User: Which surface of the DUF3263 domain-containing protein from Rothia does this nanobody cover?

Target: MSAAQNASAGHDEPQEESAAGREVAADSLTPLERTVIELEKRRFRYQGSKEQTIQKQLGLSPVAYYQQLNSMLDNPRVVAAEPLLMNRLRRHRDALS

Starting nanobody: EVKLVESGGGLVQPGGSLRLSCAASGFTSIPDFMGWYRQTPGKQRDLVADISTGGTTEYGDSVKGRFTISRDNTKNTVYLQMNSLKPEDTAVYYCAALAYSPVPVLYWGQGTQVTVSS

Expert: It covers a mostly helical patch around target residues S61, P62, V63, A64, Y66 and Q67, extending to Q47, E51 and L96. All three CDRs and several framework residues take part. Numbering is sequential along each chain and follows no antibody scheme. Every structure and change in binding described here is computed, with nothing measured in the lab.

User: What does L106R in the nanobody's CDR3 do?

Expert: The mutant ranks far lower than the start. L106 rests against target V63, Y66 and Q67, and with arginine the nanobody has no reliable placement. A long, charged side chain probably suits this largely nonpolar spot poorly.

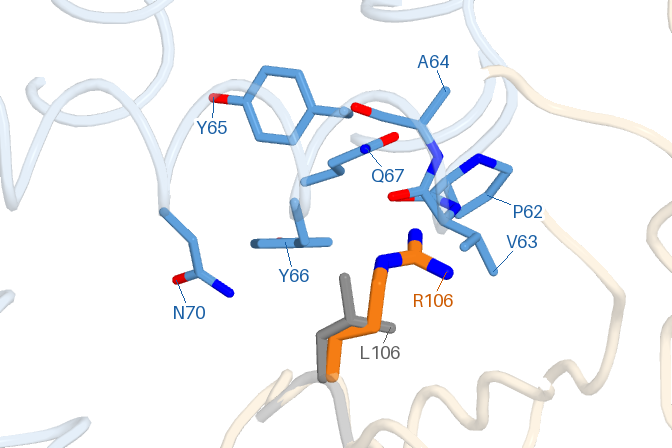
L106R overlaid on the earlier pose near target V63, Y66 and Q67, with the old side chain gray, the new one orange and target residues blue. Each close-up shows one of several predicted models, with close polar atoms joined by dashes; some don't hold up in repeat predictions, and the text doesn't count them.

User: What about Y100L in the same loop?

Expert: Predicted binding is reduced relative to the start. Y100 touches target Q47 and E51 and hydrogen-bonds to E51. Leucine's side chain cannot make that bond, though the mutant's pose is too uncertain to confirm the cause.

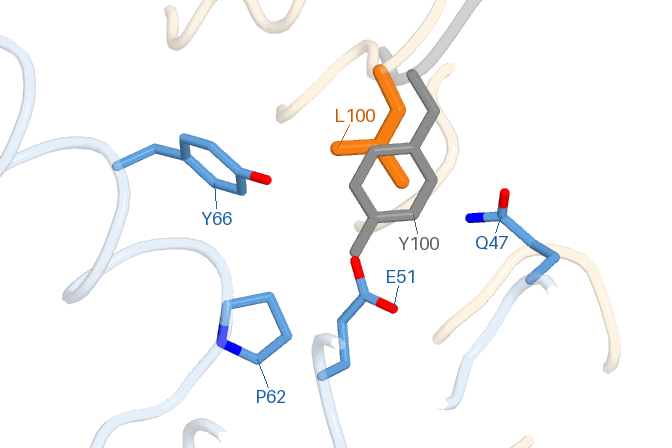
Y100L with target Q47, E51, P62 and Y66.

User: And L98W, also in CDR3?

Expert: It is a much poorer predicted binder than the start. L98 fits against target P62, V63 and Y66. No dependable complex emerges with tryptophan, which may be too bulky there.

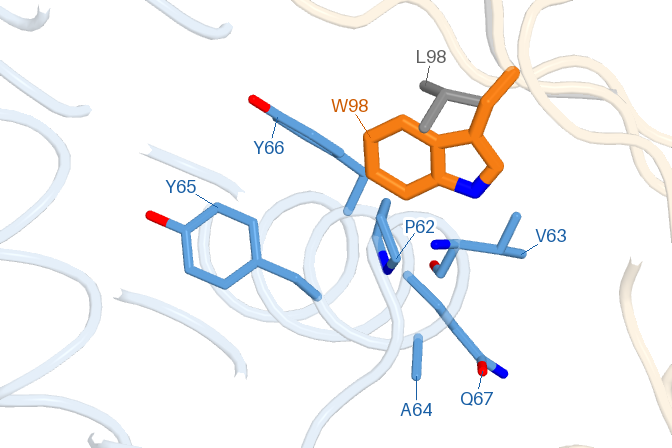
L98W superimposed on the earlier pose beside target P62, V63 and Y66.

User: How does L98F compare with the start?

Expert: It also ranks far lower, and its binding position is unresolved. Both rings are hydrophobic, so leucine's size and shape seem to matter against target P62, V63 and Y66. L98 stays.

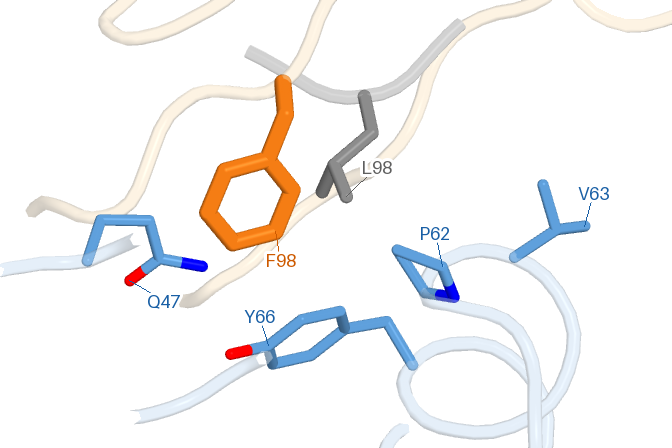
L98F with target Q47, P62, V63 and Y66.

User: What happens with F33Y in CDR1?

Expert: Predicted binding is improved, and this mutant becomes the current lead. Tyrosine keeps phenylalanine's contacts with target E51, P62 and V63 and adds a hydrogen bond to E51. Pairing a hydroxyl with that carboxylate plausibly outweighs the loss of packing between nanobody Y37 and target A64.

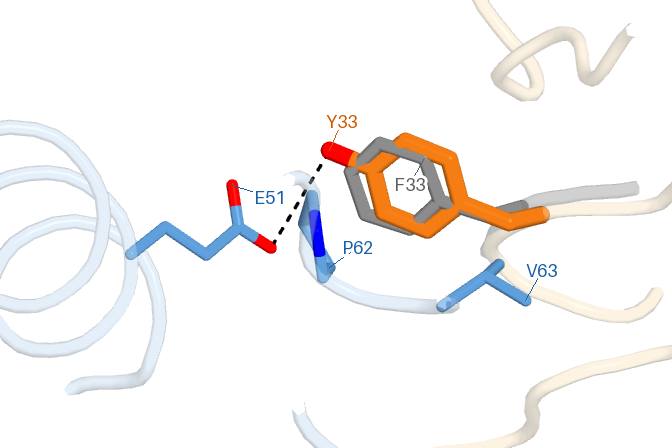
F33Y with target E51, P62 and V63.

User: What does E58Y in CDR2 do to that lead?

Expert: The predicted effect is positive, so the change is carried forward alongside F33Y. Glutamate only grazes target S61, whereas tyrosine lies against S61 and P62, and nanobody D50 also gains packing with S61. Aromatic rings often sit well against proline, which may explain the gain.

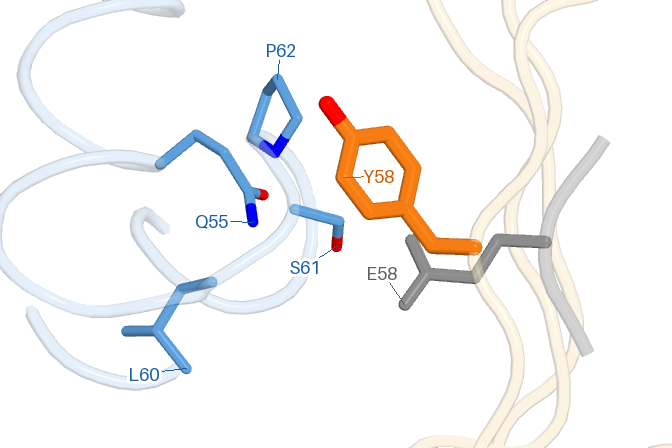
E58Y with target Q55, L60, S61 and P62.

User: How does Y33I fare?

Expert: It ranks far below the current lead. Isoleucine still meets target P62 and V63 but loses both the packing and the hydrogen bond with E51. In the framework, Y37 gains a bond to target S61, while Y37 and R45 lose their contacts with target Q67, suggesting a wider shift in fit.

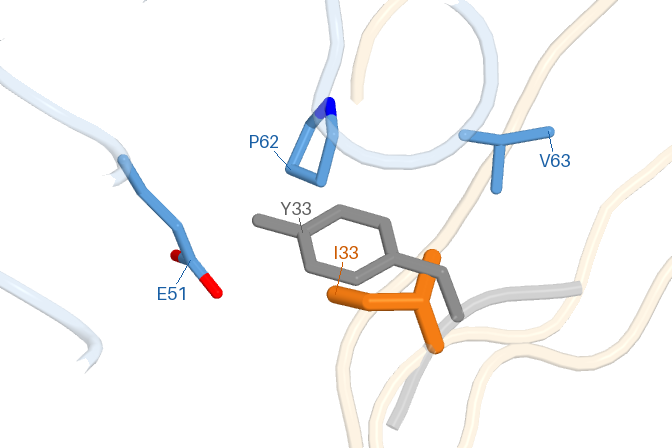
Y33I with target E51, P62 and V63.

User: And D50K in CDR2?

Expert: Predicted binding is sharply reduced. D50 hydrogen-bonds to target S61 and touches S61 and V63, while the lysine mutant cannot be placed with confidence. These target residues lie at the start of a helix, where exposed backbone NH groups generally favor a negative charge, so lysine is probably mismatched.

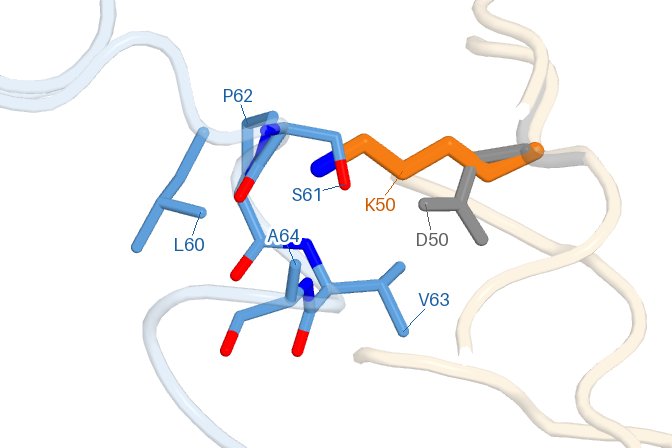
D50K overlaid on the earlier pose near target S61, P62, V63 and A64.

User: What is the effect of P104G in CDR3?

Expert: The predicted effect is strongly negative. Proline leans on target Y66, which glycine hardly reaches. Packing also disappears between nanobody V103 and target L96, and between nanobody D50 and target S61. Proline likely supplies both contact surface and loop rigidity.

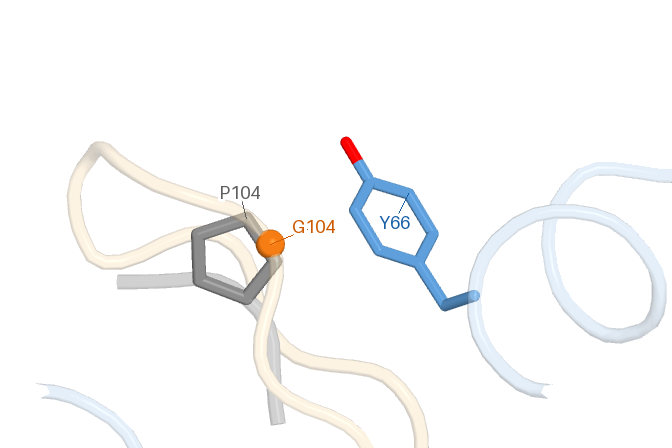
P104G with target Y66.

User: What does Y100L do in the current lead?

Expert: Here it ranks far lower. In this lead, Y100 contacts target Q47, E51 and Y66 and hydrogen-bonds to E51. Leucine retains only Q47, and nanobody L106 loses target V63. The smaller side chain apparently cannot span the site.

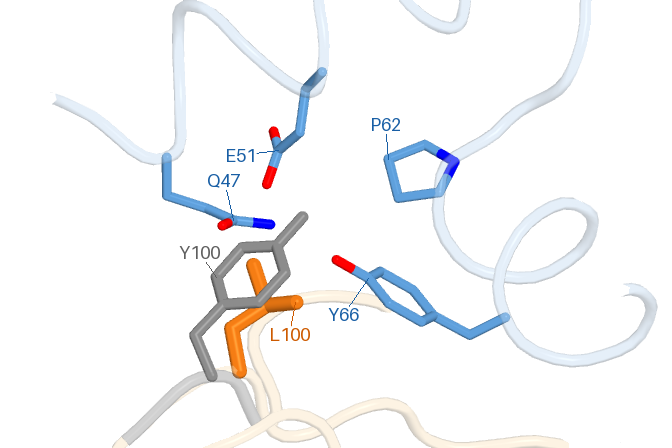
Y100L beside target Q47, E51, P62 and Y66.

User: How about Y33S?

Expert: This mutant is a poorer predicted binder than the lead. Serine loses target E51 and only brushes P62 and V63, so a hydroxyl seems insufficient without the ring's reach. The contacts do not clearly explain why it costs less than isoleucine.

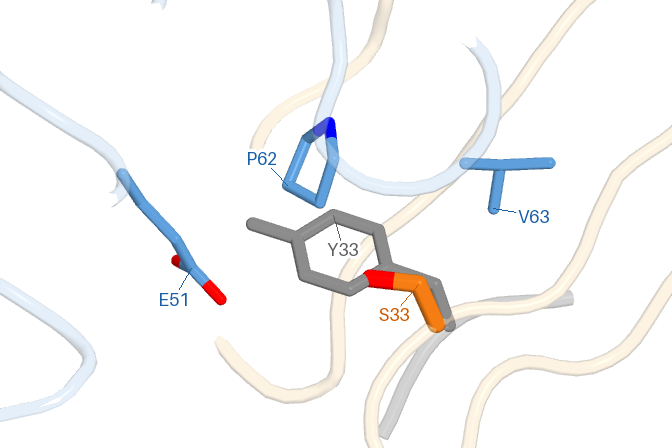
Y33S with target E51, P62 and V63.

User: And Y33L?

Expert: Predicted binding is greatly reduced, with no trustworthy pose to inspect. Leucine lacks tyrosine's hydroxyl for target E51, and its branched shape may fit poorly against P62 and V63. Y33 stays.

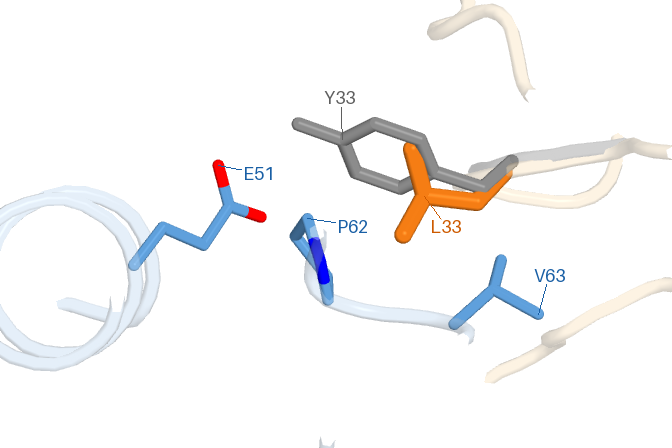
Y33L superimposed on the earlier pose beside target E51, P62 and V63.

User: What does Y100F do?

Expert: It ranks lower than the lead. Phenylalanine preserves the packing with target Q47, E51 and Y66 but loses the hydrogen bond to E51. That points to a contribution from the hydroxyl, while leucine's larger drop in the same lead suggests the ring also counts.

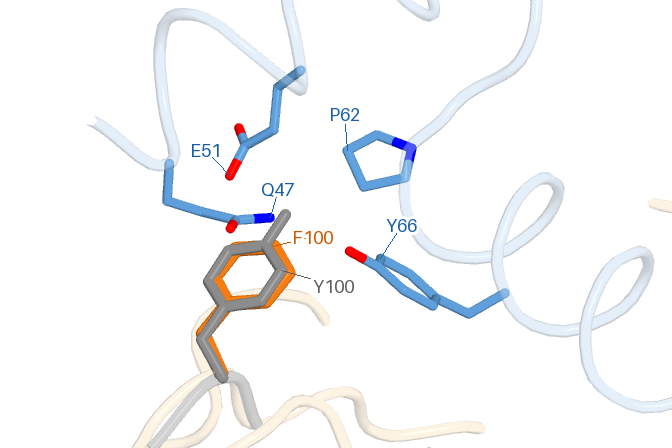
Y100F with target Q47, E51, P62 and Y66.

User: Where does Y58T rank?

Expert: It ranks below the lead. Tyrosine covers target S61 and P62, but threonine makes no lasting contact, and nanobody D50 loses its packing with S61. Threonine is probably too short to bridge the gap.

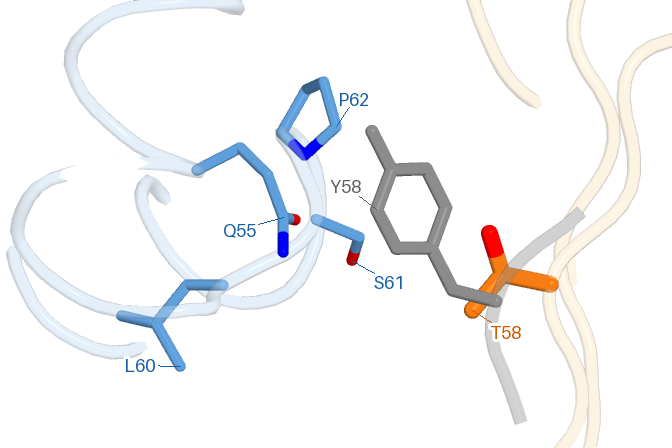
Y58T with target Q55, L60, S61 and P62.

User: What about D50E?

Expert: The mutant is a better predicted binder and becomes the current lead. Glutamate keeps the hydrogen bond to target S61 and the contact with V63, and adds a bond to the V63 backbone. Its extra length probably brings the carboxylate within reach of the helix's start. Nanobody Y37 also gains a bond to S61. Some packing is given up: nanobody position 50 with target S61, Y33 with target V63, and Y37 with target Q67.

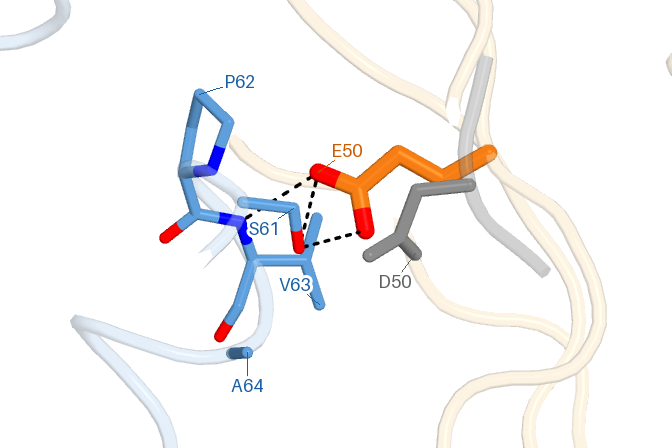
D50E with target S61, P62, V63 and A64.

User: And E50I?

Expert: The predicted effect is large and negative. Isoleucine still touches target V63 but loses both hydrogen bonds. Framework interactions go too: Y37 packing with target A64, and the contacts of R45 and W108 with target Q67. Nonpolar contact alone seems unable to replace the carboxylate.

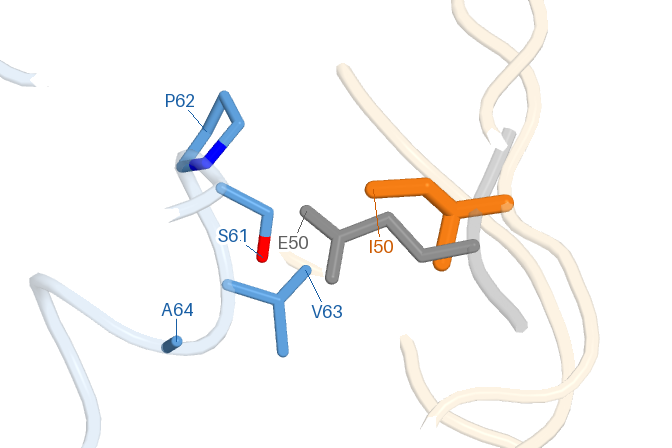
E50I with target S61, P62, V63 and A64.

User: Which design ranks highest overall?

Expert: The one carrying F33Y, E58Y and D50E. It ranks far higher than the start, and its interface is predicted with confidence.

Its sequence: EVKLVESGGGLVQPGGSLRLSCAASGFTSIPDYMGWYRQTPGKQRDLVAEISTGGTTYYGDSVKGRFTISRDNTKNTVYLQMNSLKPEDTAVYYCAALAYSPVPVLYWGQGTQVTVSS

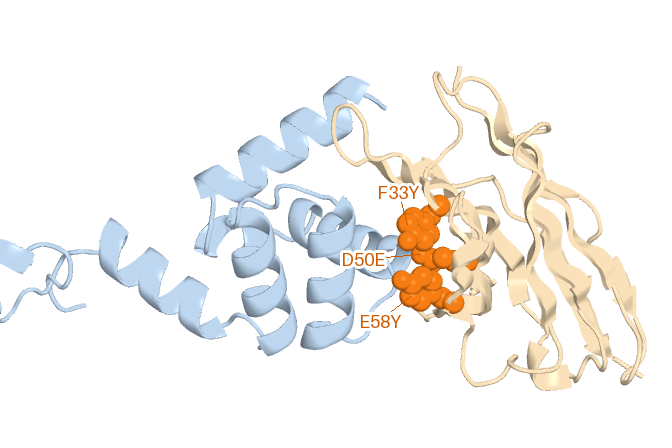
The whole final complex, with the target pale blue, the nanobody pale orange and the side chains that differ from the start as orange spheres.

User: What does this target want from a binder?

Expert: The predictions favor tyrosines at nanobody positions 33 and 100, each offering a ring for packing and a hydrogen bond to target E51. They favor another tyrosine at 58, against target S61 and P62, and an acidic residue at 50, preferably glutamate, to bond with target S61 and the V63 backbone.

In CDR3, they favor leucines at 98 and 106 over target V63 and Y66, and proline at 104 against Y66. Nanobody P102, V103 and V105 cover target L96, and framework Y37, R45 and W108 meet the target stretch from S61 to Q67, though no mutant tests these positions.

The predictions disfavor lysine or isoleucine at 50, arginine at 106, bulky rings at 98, glycine at 104, and smaller side chains in place of the tyrosines at 33, 58 and 100.